Target, a C-GCAxxG-C-C family (seleno)protein from Methanobrevibacter, possibly a single domain of it: MGKIDSKQLTDKIQNYRDNGKSCSQSVLTGICTTVDCKLSEEELLSLGKGFSGGIGGTFDEGTCGALTGAIIALGLIYPNDPKMNVALSKQLLKFFQDEFTTLQCGKLTHNGEDKTICDPCCAFIGEKFAQLYNEL

Starting nanobody: QVQLQESGGGSVQAGGSLRLSCVASGSIVSNFLMDWYRQAPGKQRELVAGIFASGRTNYGDFVKGRFTISRDNAKNTVYLQMDSLKPEDTAVYYCAARDLSSRGPSDTYWGHGTQVTVSS

This is the structural model for those sequences.
């Protein structure tokens, strides 16, 4: 289990964002093409799609896609270790809440009117995922 | 509820600096997300800067390192230091406060705005 480079991961995630992918697609696919989740890029993009604009493009009470994308990735990385999956998910949640106060896409983006925080949220989750992954 | 009063606007030549202040009253805003927005005539309002309770800051892409948001919780006040000002920064600047922990629709409190005019 090799260590991953946080900057390399966050750069990959940003590249997906720059090419029009949602927060969840970008984080999920960026992580899972770095840590090999055994799924194709097409499958990963499909798995993340419903978490756009929080959930379903609503930009409302749905959780930030950066976080949901990482949670899906953890499920793919640790499919036979539910305790590890839950523990890392809790850590990512705490990191995110401590930094941004809310999980809600709508509150973070002013109901979709101001998405400037979205790329920072993706980068933050990528950084924290790499930190947690490397500590194992 | 929360009332916000901006100050520090004015006229300045390109390349100059201004420091905007936003004083909150009616409630303590130390746990709110505090933002600066701007709106030029005929344009949509756009985010300039925001500061979370954690201290994390967020900036509009056009800022490019020229502005700095900060807060002084003891004074219930948020600042925007604006350096290297350009004529395109001319706008009314608004302070906004959001209680990110509130339930339901987002409640945003707005100040009355302060004019910034940058001449070439």
């Amino acid at each position: 289990m090799g260590k991953i480079d946080s900057k390399q991961l966050t750069d990959k995630i940003q590249n997906y964002r720059d090419n029009g992918k949602s927060c969840s697609q970008s984080v999920l696919t960026g992580i899972c093409t770095t840590v090999d989740c055994k799924l194709s890029e097409e499958e990963l993009l499909s798995l993340g799609k419903g978490f756009s604009g929080g959930i379903g493009g609503t930009f409302d009470e749905g959780t930030c896609g950066a976080l949901t994308g990482a949670i899906i990735a953890l499920g793919l990385i640790y499919p036979n270790d539910p305790k590890m999956n839950v523990a890392l998910s809790k850590q990512l949640l705490k990191f995110f809440q401590d930094e941004f106060t809310t999980l809600q896409c709508g509150k973070l983006t002013h109901n979709g009117e101001d998405k400037t925080i979205c790329d920072p949220c993706c980068a933050f989750i990528g950084e924290k995922f790499a930190q947690l992954y490397n500590e194992l | 509820q929360v009332q916000l009063q901006e100050s520090g606007g004015g006229s300045v030549q390109a390349g100059g600096s201004l420091r905007l202040s936003c004083v909150a009253s009616g409630s303590i805003v130390s746990n709110f997300l505090m933002d600066w927005y701007r709106q030029a005539p005929g344009k949509q309002r756009e985010l300039v800067a925001g500061i979370f309770a954690s201290g994390r800051t967020n900036y509009g892409d056009f800022v490019k390192g020229r502005f700095t948001i900060s807060r002084d919780n003891a004074k219930n006040t948020v600042y925007l230091q604006m350096d290297s000002l350009k004529p395109e920064d001319t706008a009314v600047y608004y302070c906004a406060a959001r209680d990110l922990s509130s339930r339901g629709p987002s409640d945003t409190y707005w100040g009355h705005g302060t004019q910034v005019t940058v001449s070439s």

The site combined helical target residues, including Glu99, Phe100, Lys107, Leu108 and Ile117, with loop residues such as Thr101, Thr102, Gln104 and His110. The nanobody's CDR2 lay against target Glu99, Phe100 and Ile117, and its CDR3 ran past target Thr101, Lys107 and His110. Numbering is sequential along each chain, not an antibody scheme.

All structures and binding effects here are predictions; none were measured. Each step changed the best nanobody so far, called the parent.

## Step 1: Positions 33, 54 and 101

Changing Leu33 to Ala, Ser54 to Gly and Ser101 to Arg gave a design that scored far above the start and became the parent. In CDR2, Gly54 kept a hydrogen bond to target Glu99, now backbone to backbone, and the backbones of binder Gly55 and Arg56 bonded to Glu99 too. Glycine's flexibility may have let the loop settle closer.

In CDR3, Arg101 gained packing against target Thr101, while CDR1 position 33 had no steady contact before or after. Binder Arg56 reached target Phe124 but lost its salt bridge to Glu99, and binder Tyr37 lost its bond to target Asp114. No single change can take the credit.

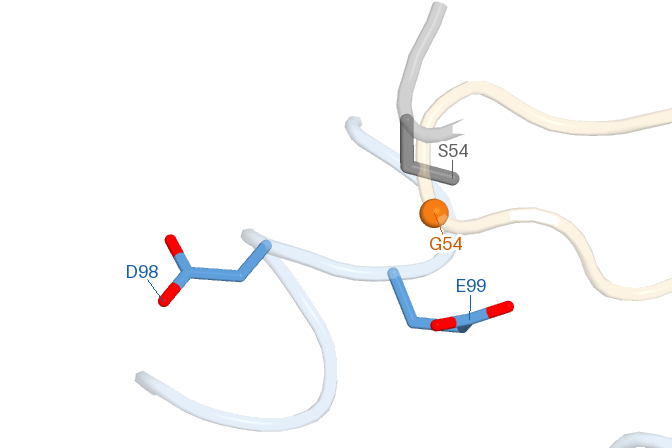
Ser54 to Gly beside target Asp98 and Glu99, with the old side chain gray, the new one orange and target residues blue. These views use one predicted model apiece and draw its polar contacts as dashes; the text goes by what most predictions agree on, which may be fewer bonds.

## Step 2: Position 103

Arg103 to Tyr scored far below the parent. This CDR3 residue had bonded to target Gln104 through its backbone, which tyrosine could also do in principle, yet the variant could not be placed reliably. Perhaps the loop needed arginine's charge or flexibility.

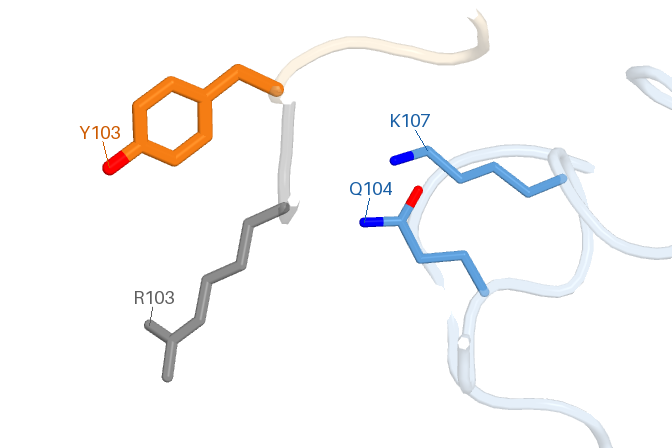
Arg103 to Tyr, overlaid on the parent's pose, near target Gln104 and Lys107.

## Step 3: Positions 101 and 102

With Arg101 to His and Ser102 to Glu, the design fell far below the parent. In CDR3, Arg101 had rested against target Thr101, and Ser102's backbone had bonded to target Lys107. Glutamate beside lysine sounds attractive, but no trustworthy binding arrangement emerged, and either change could have been responsible.

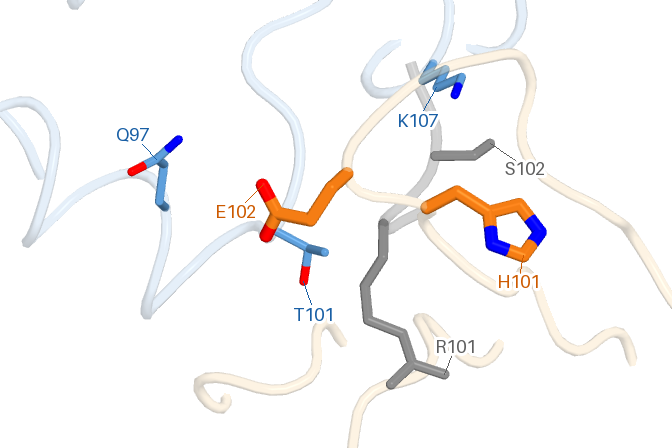
Ser102 to Glu and Arg101 to His on the parent's pose, with target Gln97, Thr101 and Lys107.

## Step 4: Position 56

Arg56 to Thr scored above the parent and was carried forward. The CDR2 arginine had stretched to target Phe124 and formed a salt bridge with target Glu127. Threonine gave up both, kept the backbone bond to target Glu99 and the packing on Glu99 and Phe100, and added a side-chain hydrogen bond to Glu99. A short hydroxyl-bearing side chain apparently served better than a long, mobile, charged one.

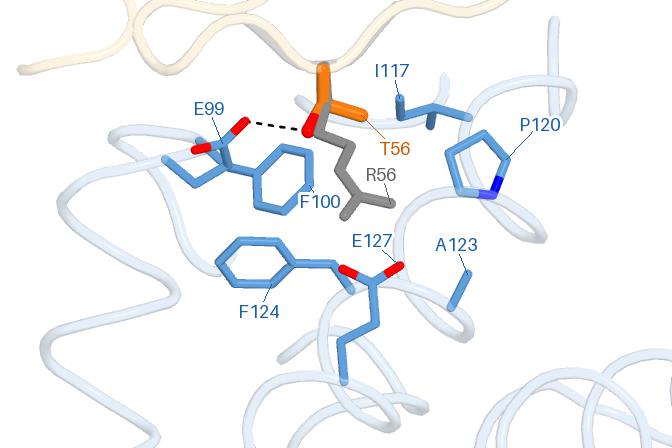
Arg56 to Thr among target Glu99, Phe100, Phe124 and Glu127.

## Step 5: Positions 52, 54 and 100

Together, Phe52 to Met, Gly54 to Lys and Leu100 to Glu scored far below the parent. Phe52 had covered target Phe100, Leu108 and Ile117, Gly54 had bonded to target Glu99, and Leu100 had leaned on target Thr101, Thr102 and Lys107. The variant's position was uncertain. Losing an aromatic ring, crowding the glycine turn or putting a charge at a packing site could each explain it.

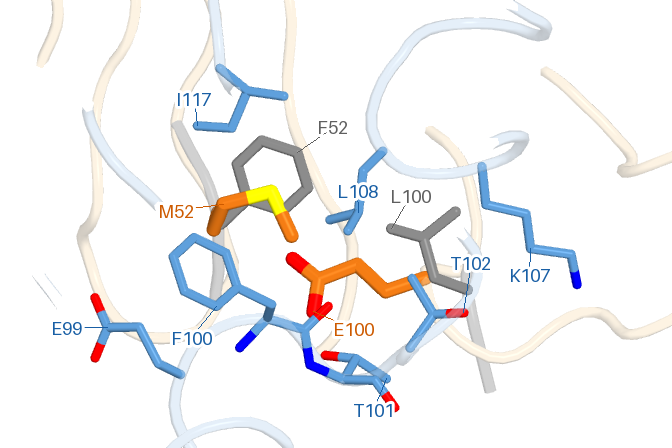
Leu100 to Glu and Phe52 to Met on the parent's pose, near target Phe100, Thr102, Lys107, Leu108 and Ile117.

## Step 6: Positions 53, 55 and 106

Ala53 to Ile, Gly55 to Ala and Ser106 to Gly left the design far below the parent. Ala53 had only grazed the target, but Gly55's backbone had bonded to target Glu99, and Ser106 in CDR3 to target Lys107. No dependable pose resulted, possibly because of extra bulk in CDR2 or the missing serine hydroxyl.

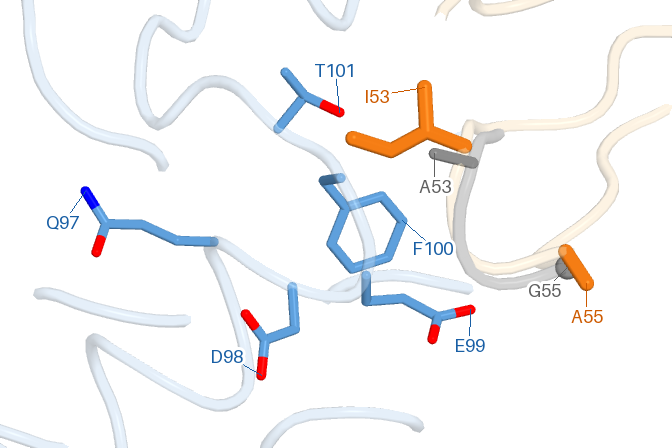
Ala53 to Ile and Gly55 to Ala on the parent's pose, beside target Asp98, Glu99 and Thr101.

## Step 7: Position 52

On its own, Phe52 to Trp scored far below the parent. The nanobody bound in a different pose: the ring left target Phe100, Leu108 and Ile117 for Glu99, Ala123, Phe124 and Glu127, hydrogen-bonding to the last. These contacts apparently did not compensate for leaving the hydrophobic patch.

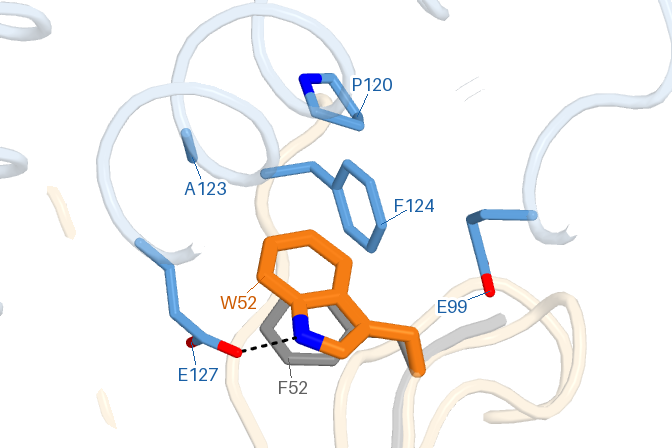
Phe52 to Trp, with the parent laid onto the new pose, near target Glu99, Ala123, Phe124 and Glu127.

## Step 8: Positions 35, 57 and 98

The combination of Asp35 to Ser, Thr57 to Glu and Arg98 to Tyr came in below the parent. Positions 35 and 57 had been marginal contacts. Arg98 in CDR3 had hydrogen-bonded to target His110 and the backbone of target Lys107, whereas tyrosine only packed against His110. Binder Tyr37 also lost a bond to His110, so a thinner polar network was a plausible cause.

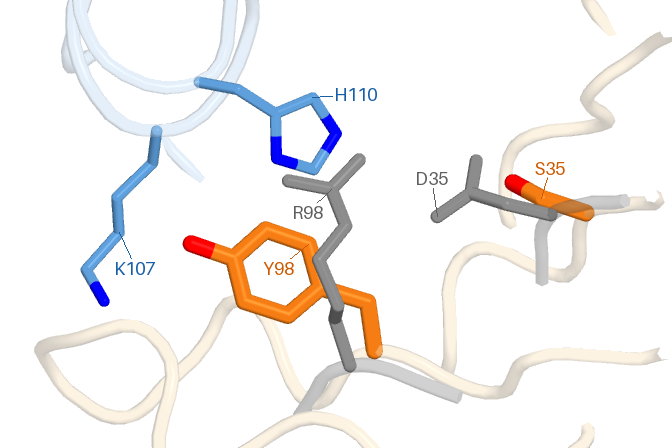
Arg98 to Tyr and Asp35 to Ser near target Lys107 and His110.

## Step 9: Positions 31 and 52

Asn31 to Glu with Phe52 to Trp scored above the parent and replaced it. This time tryptophan stayed on target Phe100, Leu108 and Ile117, where its broader ring could plausibly cover more hydrophobic surface. Glu31 in CDR1, like the asparagine, merely brushed target Thr101. It was the only difference from step 7, but its contacts did not explain the reversal, and it was never tested alone.

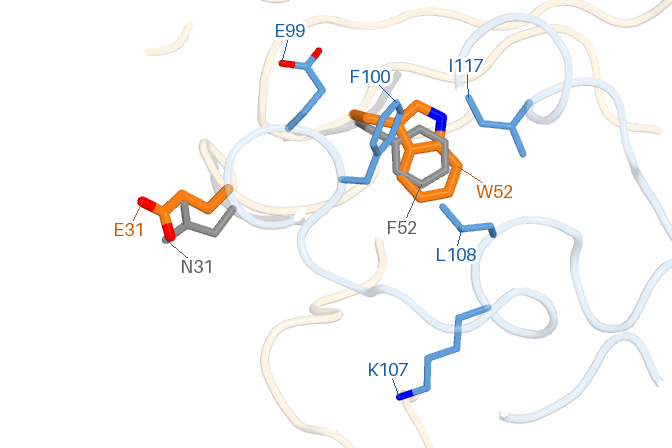
Phe52 to Trp and Asn31 to Glu, with target Phe100, Leu108 and Ile117.

## Step 10: Positions 35 and 100

After Asp35 to Lys and Leu100 to Ile, the design scored far below the parent. Isoleucine kept leucine's packing partners, and position 35 traded slight contact with target His110 for slight contact with Asp114. However, three hydrogen bonds disappeared: binder Gly55 to target Glu99, binder Arg98 to target His110, and binder Arg103 to target Gln104. The charge reversal or the altered branching may have shifted the loops.

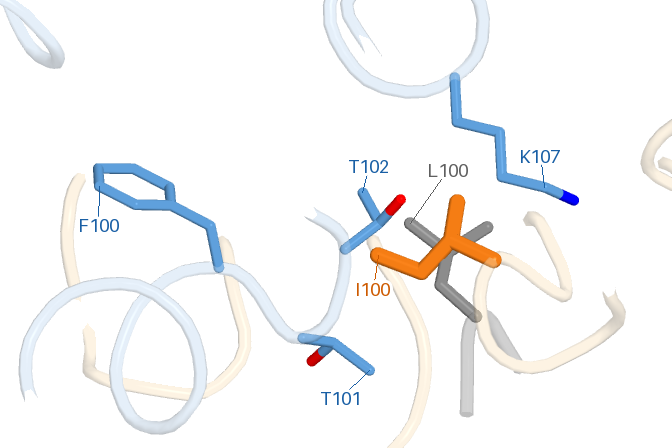
Leu100 to Ile against target Phe100, Thr101, Thr102 and Lys107.

## Step 11: Positions 54, 55 and 101

A variant with Gly54 to Asn, Gly55 to Arg and Arg101 to Gln landed far below the parent. Both glycines had made backbone bonds to target Glu99, and Arg101 had lain against target Thr101. The complex could not be modelled confidently. Side chains may have disrupted the glycine turn, though position 101 could also have mattered.

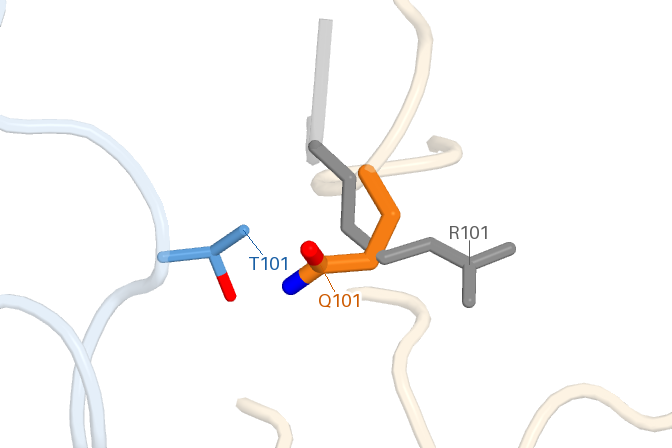
Arg101 to Gln on the parent's pose, beside target Thr101.

## Step 12: Position 98

Arg98 to Tyr, now alone, scored far below the parent. Tyrosine bonded to the backbone of target Lys107 and packed against Lys107 and His110, but lacked arginine's hydrogen bond to His110. Binder Arg103 also lost its bond to target Gln104. Arginine's several hydrogen-bond donors seemed more useful here than a ring.

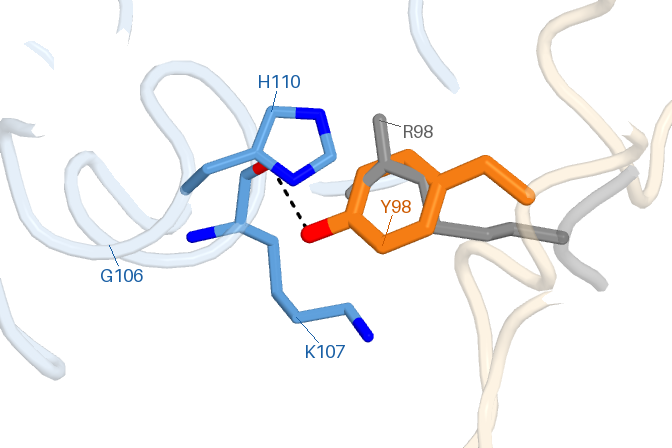
Arg98 to Tyr beside target Gly106, Lys107 and His110.

## Step 13: Positions 31 and 100

Glu31 to Tyr plus Leu100 to Asp put the design far below the parent. Position 31 remained peripheral. Aspartate still touched target Thr102 and Lys107 but no longer packed on Thr101. A short, charged side chain may have filled leucine's space poorly, although removing Glu31, which had accompanied Trp52, could also have contributed.

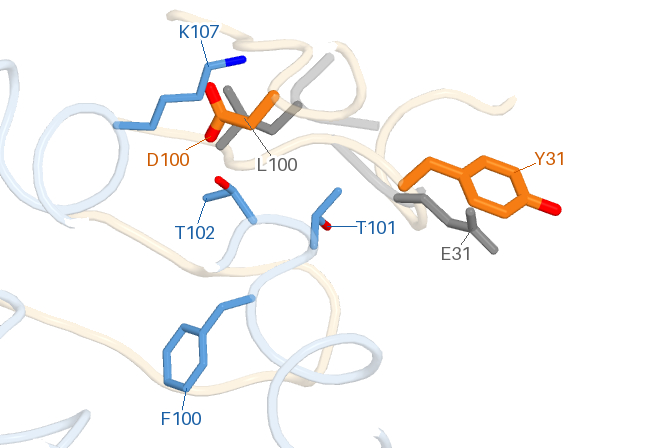
Leu100 to Asp and Glu31 to Tyr, with target Thr101, Thr102 and Lys107.

## Step 14: Positions 98, 101 and 104

Three CDR3 changes, Arg98 to Thr, Arg101 to Lys and Gly104 to Lys, scored far below the parent. Lys101 preserved the packing on target Thr101, but Thr98 hardly reached target His110. Binder positions 98, 104 and 106 all lost hydrogen bonds to target Lys107, and binder Arg103 lost its bond to target Gln104. A new salt bridge from binder Asp107 to target Lys107 apparently could not replace that network.

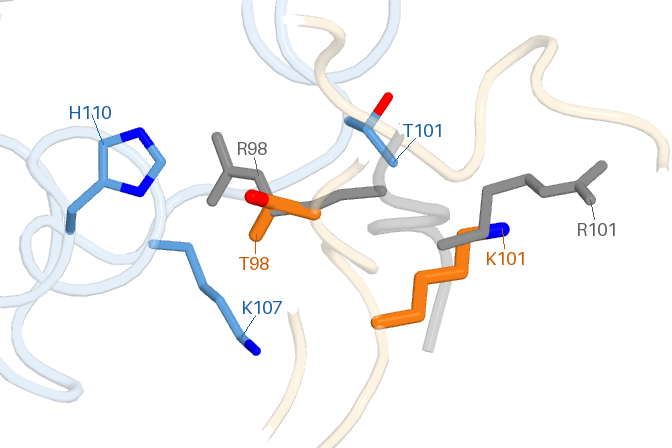
Arg98 to Thr and Arg101 to Lys near target Thr101, Lys107 and His110.

## Step 15: Positions 55, 98 and 106

The design carrying Gly55 to Val, Arg98 to Thr and Ser106 to Glu scored far below the parent. All three original residues had formed hydrogen bonds: Gly55 to target Glu99, the others to target Lys107. No convincing pose was found, perhaps because CDR2 and CDR3 were disturbed at once.

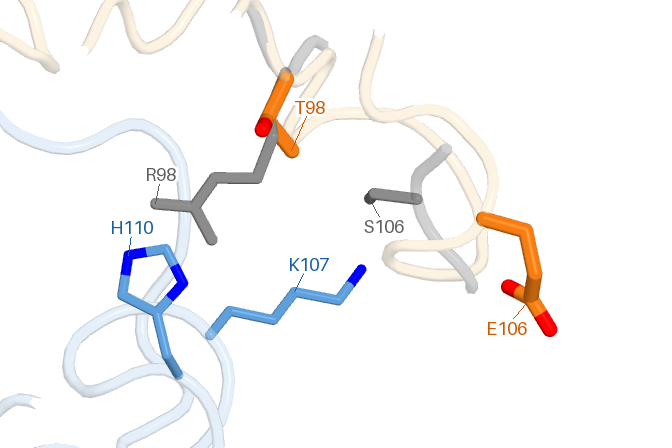
Arg98 to Thr and Ser106 to Glu on the parent's pose, near target Lys107 and His110.

## What the predictions favored

The best design came from step 9 and also carried the changes from steps 1 and 4. It scored far above the start, with a confidently predicted interface.

Final nanobody: QVQLQESGGGSVQAGGSLRLSCVASGSIVSEFAMDWYRQAPGKQRELVAGIWAGGTTNYGDFVKGRFTISRDNAKNTVYLQMDSLKPEDTAVYYCAARDLRSRGPSDTYWGHGTQVTVSS

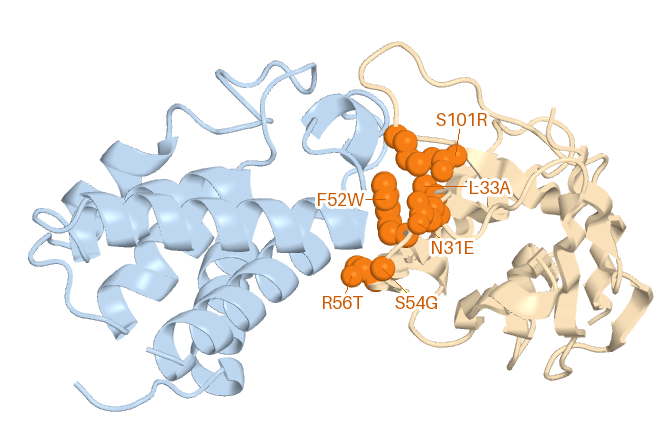
The final complex, with the target pale blue, the binder pale orange and side chains that differ from the start as orange spheres.

In CDR2, the predictions favored a compact Ala53, Gly54, Gly55, Thr56 turn offering backbone hydrogen bonds to target Glu99, with threonine adding its hydroxyl. An aromatic at binder position 52 covered target Phe100, Leu108 and Ile117, though tryptophan helped only alongside binder Glu31. Binder Asn58 held target Thr116 throughout the comparison of start and finish.

In CDR3, they favored Arg98 bridging target Lys107 and His110, Leu100 and Arg101 packing at target Thr101, and Ser102, Arg103, Gly104 and Ser106 surrounding target Lys107 with mostly backbone hydrogen bonds.

They argued against replacing binder Arg98 or Arg103 with tyrosine. Less certainly, since these changes came in groups, they disfavored enlarging the CDR2 glycines, replacing binder Leu100, or adding acidic residues to CDR3 near target Lys107.